# Reading a nanobody interface, mutation by mutation

The target is the gibberellin regulated protein from Synechococcales.

Target sequence: MNRLTLVLVLLAAGCLASGTARAQDYDMFPSKAAAEQRAKELKCSGVFAMGKDWMPCQNFEAYQKAVSKEK

Starting nanobody, numbered sequentially along the chain: QVQLVESGGGLVQPGGSLRLSCAASGFTFSDAFLTWVRQAPGKGPEWIAVIDSVLRVFRTDSTKGRFTISRDNAKNTLYLQMTSLKPEDTALYYCAKINPSSSEIEYRGPGTQVTVSS

Co-folded model of the target and the binder:
Amino acid sequence: MNRLTLVLVLLAAGCLASGTARAQDYDMFPSKAAAEQRAKELKCSGVFAMGKDWMPCQNFEAYQKAVSKEK
Amino acid sequence: QVQLVESGGGLVQPGGSLRLSCAASGFTFSDAFLTWVRQAPGKGPEWIAVIDSVLRVFRTDSTKGRFTISRDNAKNTLYLQMTSLKPEDTALYYCAKINPSSSEIEYRGPGTQVTVSS
């Protein structure tokens, strides 16, 4: 299931954070909590900082593997 | 010896477009995780986008929809297509190679200046 499908599910719940409305190639979040939620969806652990933004998983390698399994 | 050399910067009016290029050598380009970063005077570095070895793209909210990262592995070249440029996009833009296990920059280029002003 891609991020577009998740956006449709969340519209009525008021989860209009920019991360849920955007294309699959946007997984940098302005808050740590948002990246943590995405990590749970991806079934990876941890988050890492990229400047002011946060990425799900421990690192890019872990993220790449996790997101490639998401259908 | 690793080299990353940016080009394509310059002076452009607001609303304009530029394409930056980053010529790379000294490493296996197709395996690399690559990024564009910008540095404005008096500010910290700002990540713009990352592209991984399987062409997945990671972008920041601040430039989403206006900047597109891409790579041409046959030419060992990384690109940043910028559109709808604003004065606040004025910065030194540099490309860099990321270690995907540490998520840190290993090597960076000297950068190319982009100035958006009327």
């Amino acid at each position: 299931m891609n991020r577009l499908t998740l956006v449709l599910v969340l519209l009525a719940a008021g989860c209009l954070a920019s991360g849920t409305a955007r294309a699959q190639d946007y997984d940098m979040f302005p808050s740590k909590a948002a990246a943590e939620q995405r990590a749970k969806e991806l079934k990876c652990s941890g988050v890492f900082a990229m400047g002011k933004d946060w990425m799900p998983c421990q690192n890019f390698e872990a993220y790449q593997k996790a997101v490639s399994k998401e259908k | 010896q690793v080299q990353l050399v940016e080009s394509g910067g310059g002076l452009v009016q607001p609303g304009g477009s530029l394409r930056l290029s980053c010529a790379a050598s000294g490493f296996t380009f197709s395996d690399a995780f690559l990024t564009w970063v910008r540095q404005a005077p008096g500010k910290g570095p700002e990540w713009i986008a990352v592209i991984d070895s399987v062409l997945r793209v990671f972008r920041t909210d601040s430039t989403k929809g206006r900047f597109t990262i891409s790579r041409d592995n046959a030419k060992n070249t990384l690109y940043l297509q910028m559109t709808s440029l604003k004065p606040e996009d004025t910065a030194l833009y540099y490309c860099a190679k990321i270690n995907p296990s540490s998520s840190e920059i290993e090597y960076r280029g000297p950068g190319t200046q982009v100035t958006v002003s009327s």

Every structure and every change in binding described here is predicted, not measured.

## CDR1 and CDR2 against the target helix

Step 1 makes F33L in CDR1 and S53N in CDR2 of the starting design, our first reference. Binder F33 rests on the target's helical F60 and Q64, and S53 hydrogen-bonds to that glutamine. According to the prediction, the variant binds better than the reference. L33 keeps target F60, while N53 only grazes Q64. These reduced contacts do not explain the gain, and neither mutation can be credited alone. Both enter the reference.

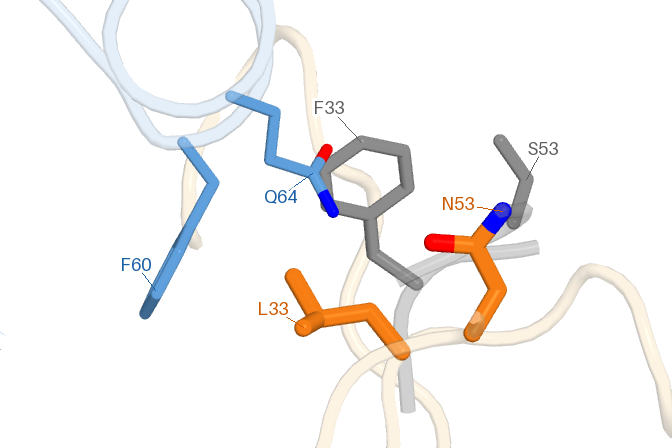
F33L and S53N near target F60 and Q64, with old side chains gray, new ones orange and target residues blue. Each close-up shows one of several predicted models, with close polar atoms joined by dashes; the text counts only contacts that most of the models share.

Step 2, R56Y, replaces a CDR2 arginine lying against target Y26 and V67. In silico, affinity declines relative to the reference. The binder shifts, and the tyrosine meets target R22 and V67. A rigid ring may be less able than flexible arginine to bridge Y26 and V67. R56 stays.

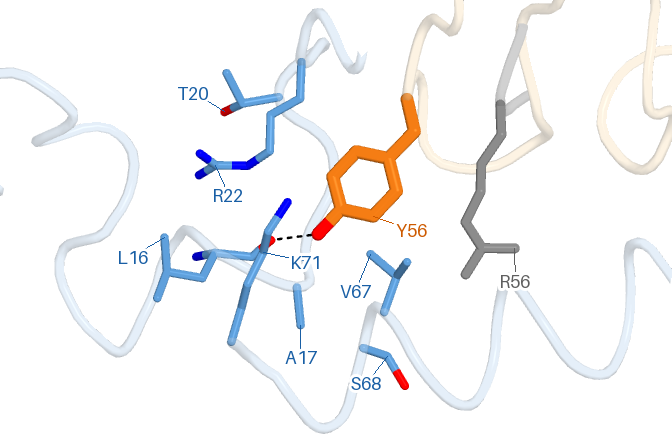
R56Y with nearby target residues, including R22 and V67.

Step 3, F58W, enlarges a CDR2 ring nestled among target Y26, M28, M55, F60 and Y63. The computed verdict is an impaired binder, so F58 stays. Tryptophan hydrogen-bonds to Y63 but loses M28. Binder R59 and T60 also gain polar contacts, which suggests that added bonds do not make up for a poorer fit in this hydrophobic cluster.

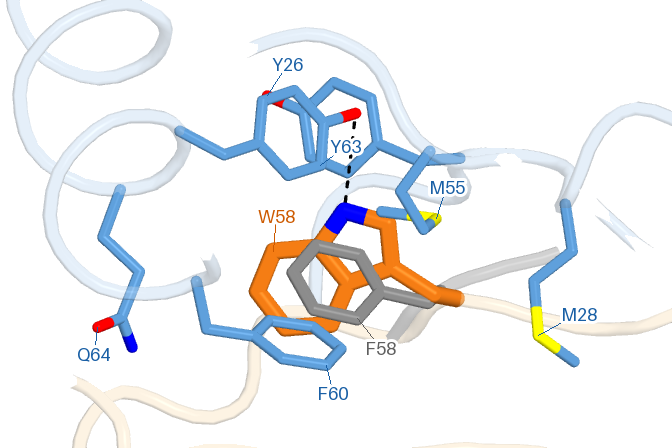
F58W among target Y26, M28, M55, F60 and Y63, with the old binder laid onto the new pose.

Step 4, F58H, puts a smaller, more polar ring into the same cluster. The variant is predicted to bind worse than the reference and is set aside. Histidine touches only target D25 and M28, so lost hydrophobic packing is the likely cost.

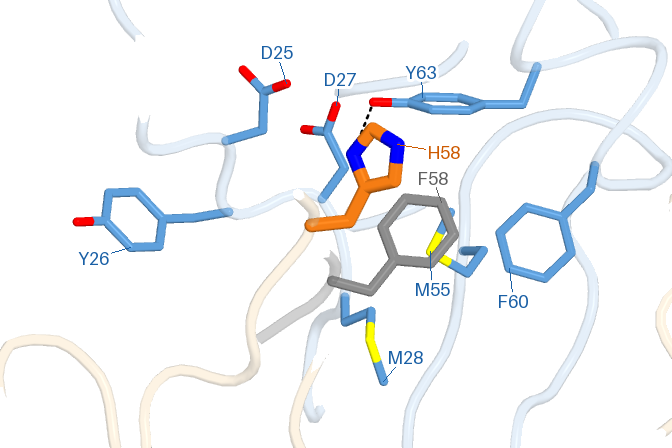
F58H with target D25, Y26, M28, M55, F60 and Y63.

## The CDR2 and CDR3 contact patches

Step 5 combines R56F with S103W. Binder R56 spans target Y26 and V67, while S103, in CDR3, touches target F48 and hydrogen-bonds to the F60 backbone. Modelled affinity falls far below that of the reference, and neither mutation is kept. No reliable pose emerges, so the new contacts cannot be read.

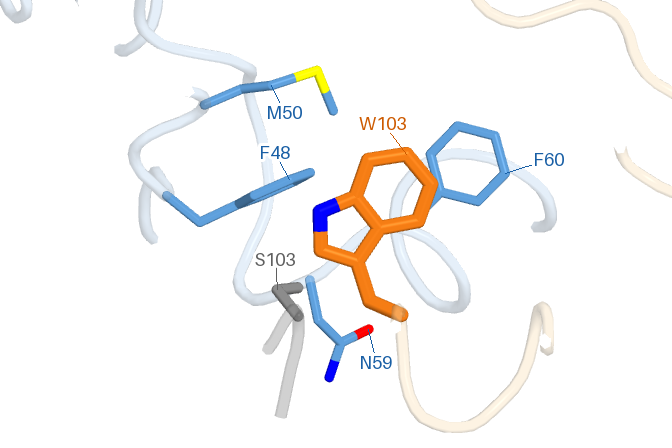
S103W beside target F48, M50, N59 and F60.

Step 6 makes R56F alone, again replacing the arginine on target Y26 and V67. The predicted verdict is a weaker binder, and the reference stands. The ring touches target Q24 and V67 but, like tyrosine, gives up Y26. The loss is smaller than in step 5, implying that S103W adds damage there.

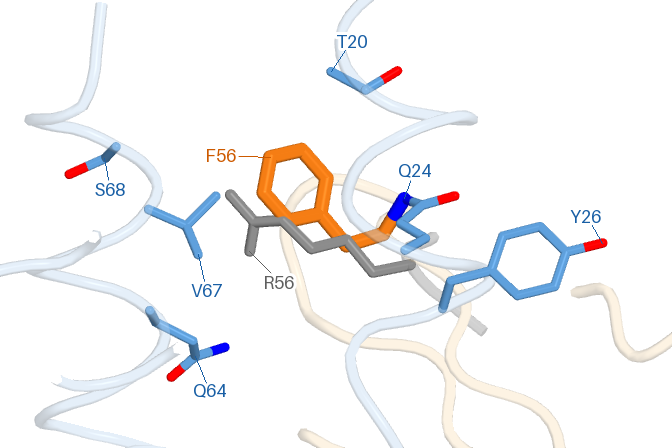
R56F near target Q24, Y26 and V67.

Step 7, S101T, alters a CDR3 serine that makes a backbone hydrogen bond with target N59 and another hydrogen bond with E61. According to the prediction, the variant binds about as well as the reference. Both bonds persist: threonine retains a hydroxyl, and its extra methyl seems to add little. The reference keeps serine.

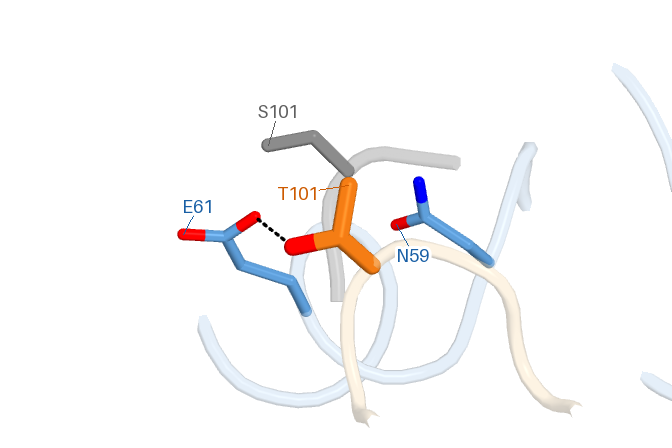
S101T with target N59 and E61.

Step 8 pairs V57L and R59M in CDR2. In this reference, V57 only brushes target Q24 and Y26, and R59 scarcely reaches target M28. In silico, affinity drops, and the pair is discarded. L57 forms backbone hydrogen bonds with target D25 and Y26, while M59 finds no lasting partner. Removing a positive charge near an acidic loop may hurt, but the two effects cannot be separated.

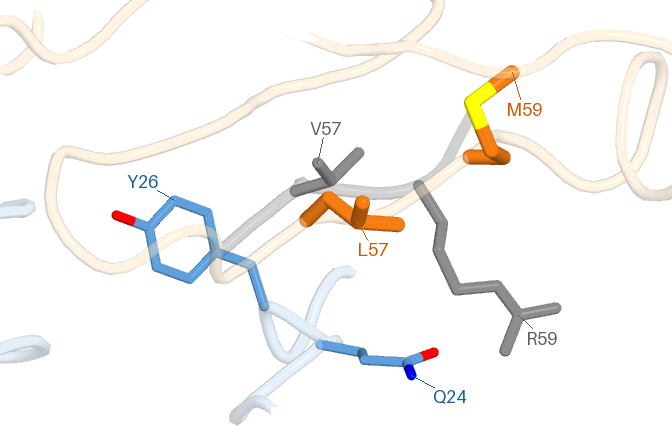
V57L and R59M with target Q24 and Y26.

Step 9, S103N, lengthens the residue that touches target F48 and bonds to the F60 backbone. The computed verdict is an improved binder. Asparagine preserves both interactions and reaches target N59, while binder P100 gains packing against target F60. A compact amide probably fills the space better while still offering a hydrogen bond. N103 joins the reference.

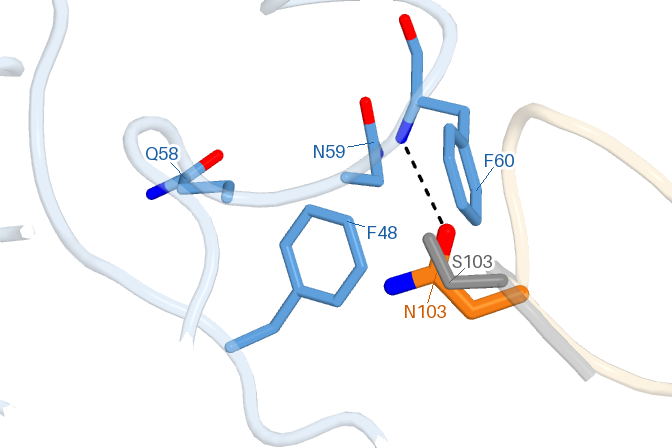
S103N among target F48, Q58, N59 and F60.

Step 10, D52T, replaces a CDR2 aspartate hydrogen-bonded to target Q64. The variant is predicted to bind far worse than the reference, so D52 stays. Threonine hardly meets Q64, and binder R56 takes new partners. Binder V57 loses its backbone bond to target Y26, and binder I98 leaves target F60. This wider rearrangement may matter more than the single bond to Q64.

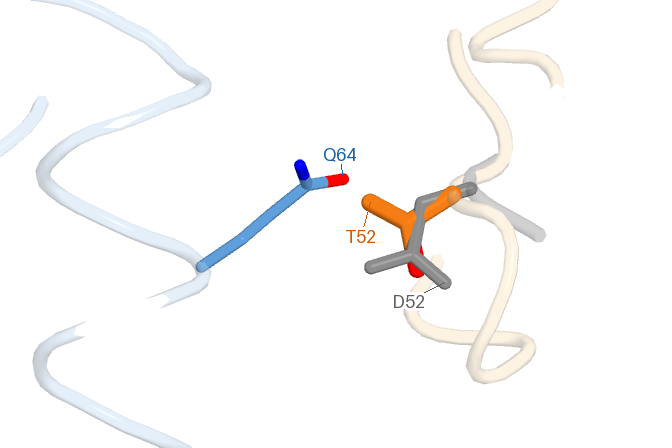
D52T beside target Q64.

## Facing the target's aromatic residues

Step 11, N103F, replaces the amide that lies against target F48 and N59 and bonds to the F60 backbone. Computed affinity declines steeply, and the reference is unchanged. The variant cannot be placed reliably on the target. Despite its aromatic neighbours, phenylalanine may be too bulky here, and its side chain cannot make that hydrogen bond.

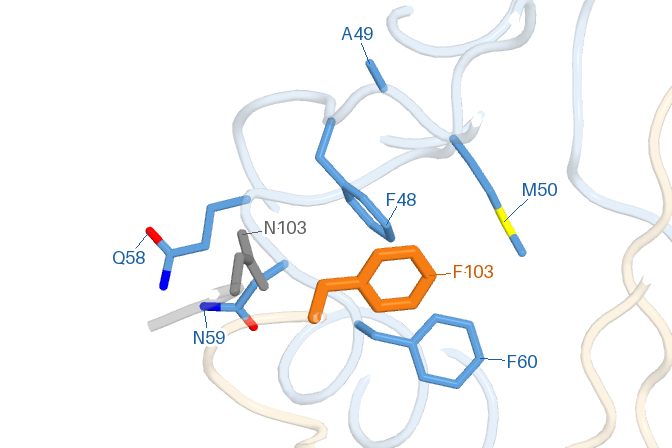
N103F with target F48, M50, N59 and F60.

Step 12 combines F58D and N103R. Binder F58 now contacts target Y26, M28, M55 and Y63, and N103 engages target F48, N59 and F60. The predicted verdict is a severely impaired binder, and neither mutation is kept. There is no dependable pose to inspect. Burying a charge at either site could be costly, but this pair cannot apportion the loss.

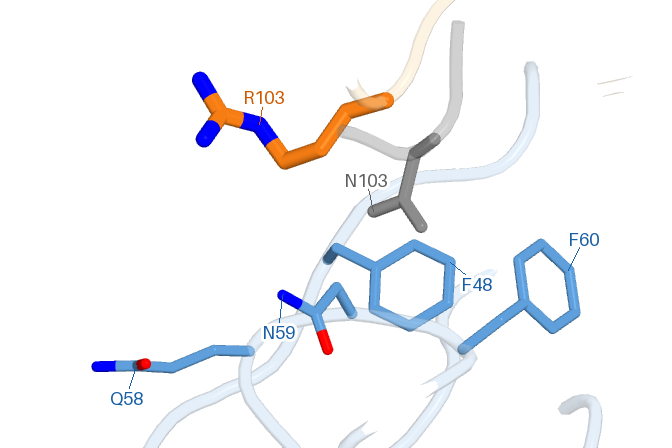
N103R near target F48, Q58, N59 and F60, with the variant laid onto the earlier design's pose.

Step 13 makes N103R alone, at the site formed by target F48, N59 and F60. According to the prediction, it binds far worse than the reference, again without a trustworthy pose. Arginine can donate hydrogen bonds, so donor ability appears insufficient. Bulk is what it shares with tryptophan and phenylalanine. N103 stays.

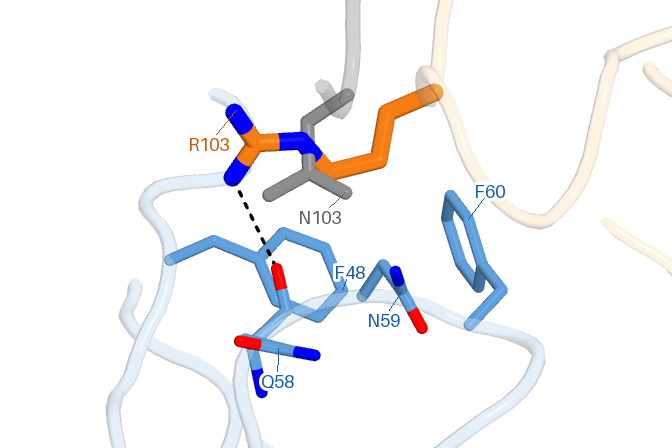
N103R beside target F48, Q58, N59 and F60.

## CDR2 along the target loop around Y26

Step 14, F58E, swaps the ring on target Y26, M28, M55 and Y63 for a carboxylate. In silico, affinity falls below that of the reference, which keeps F58. Glutamate retains only Y26 from that group and adds a backbone bond to target D25. The pose moves, bringing binder V54 and L55 onto the target helix and pulling R56 off its partners. A charge probably suits this hydrophobic cluster poorly.

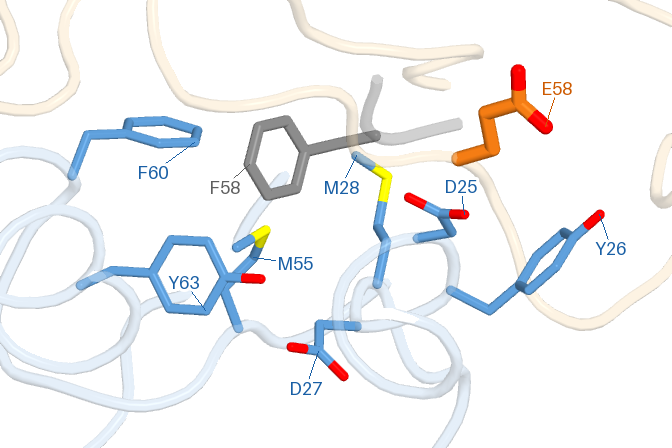
F58E among target D25, Y26, M28, M55 and Y63.

Step 15 pairs F58I, in the same cluster, with R59W, replacing an arginine now salt-bridged to target D25. The computed verdict is an impaired binder, and the pair is dropped. I58 touches target D27, M28, M55, F60 and Y63, while W59 rests on target Y26 and bonds to D25 through the backbone. The salt bridge disappears, and binder R56 and V57 lose their hold on Y26. Either mutation could be responsible.

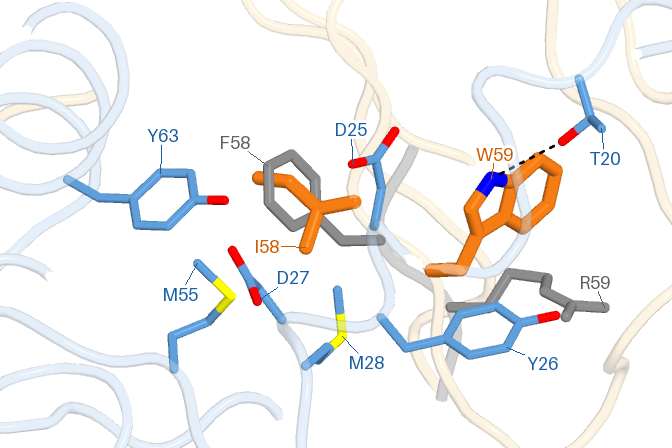
F58I and R59W near target D25, Y26, D27, M28, M55 and Y63.

Step 16, V57M, changes a residue whose backbone hydrogen-bonds to that of target Y26. The variant is predicted to bind better than the reference and replaces it. Methionine keeps the bond and lies along target A23, Q24 and D25, so its longer, flexible side chain probably adds useful packing. Binder D52 loses its bond to target Q64, suggesting that this bond alone does not explain step 10.

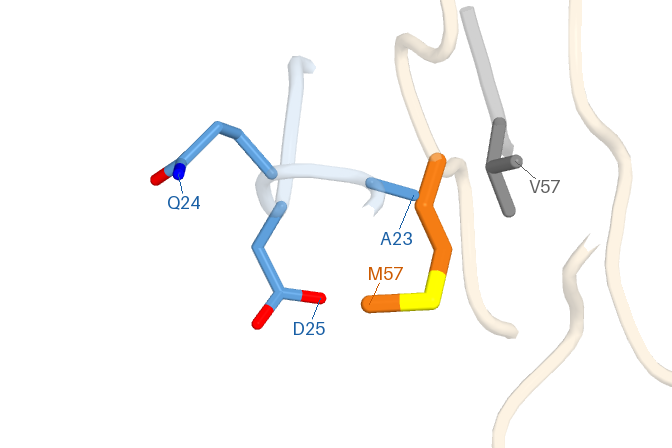
V57M with target A23, Q24 and D25.

## The whole interface

The best design carries F33L, S53N, V57M and S103N. It is predicted to bind far better than the start, with a confidently modelled interface.

Final sequence: QVQLVESGGGLVQPGGSLRLSCAASGFTFSDALLTWVRQAPGKGPEWIAVIDNVLRMFRTDSTKGRFTISRDNAKNTLYLQMTSLKPEDTALYYCAKINPSSNEIEYRGPGTQVTVSS

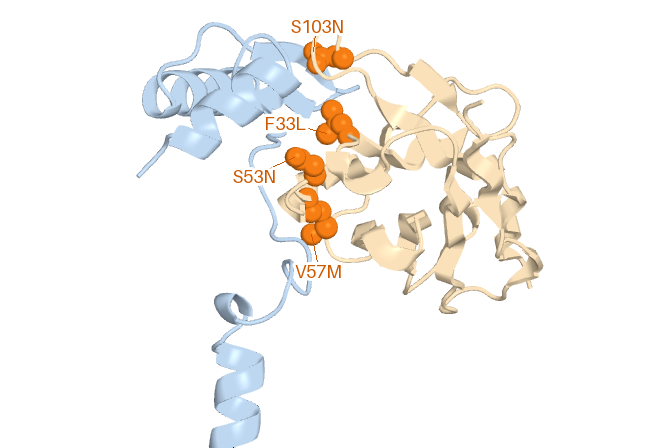
The final complex, with the target pale blue, the binder pale orange and side chains that differ from the start as orange spheres.

In the binder's CDR2, the predictions favor phenylalanine at 58 for the target's aromatic and methionine cluster, methionine at 57 along the target loop, and arginine at 56 across target Y26 and V67. They prefer aspartate to threonine at 52. Binder R59 pairs with target D25, although its contribution is never isolated.

Around target F60, the favored design places hydrophobic L33, V50, I98 and P100, with its framework W47 on target M50. In CDR3, serine and threonine serve about equally at 101 opposite target E61, and a compact polar residue is favored at 103, with asparagine ahead of serine. The predictions argue against bulky residues at 103, aromatic rings at 56, and larger, polar or charged replacements at 58.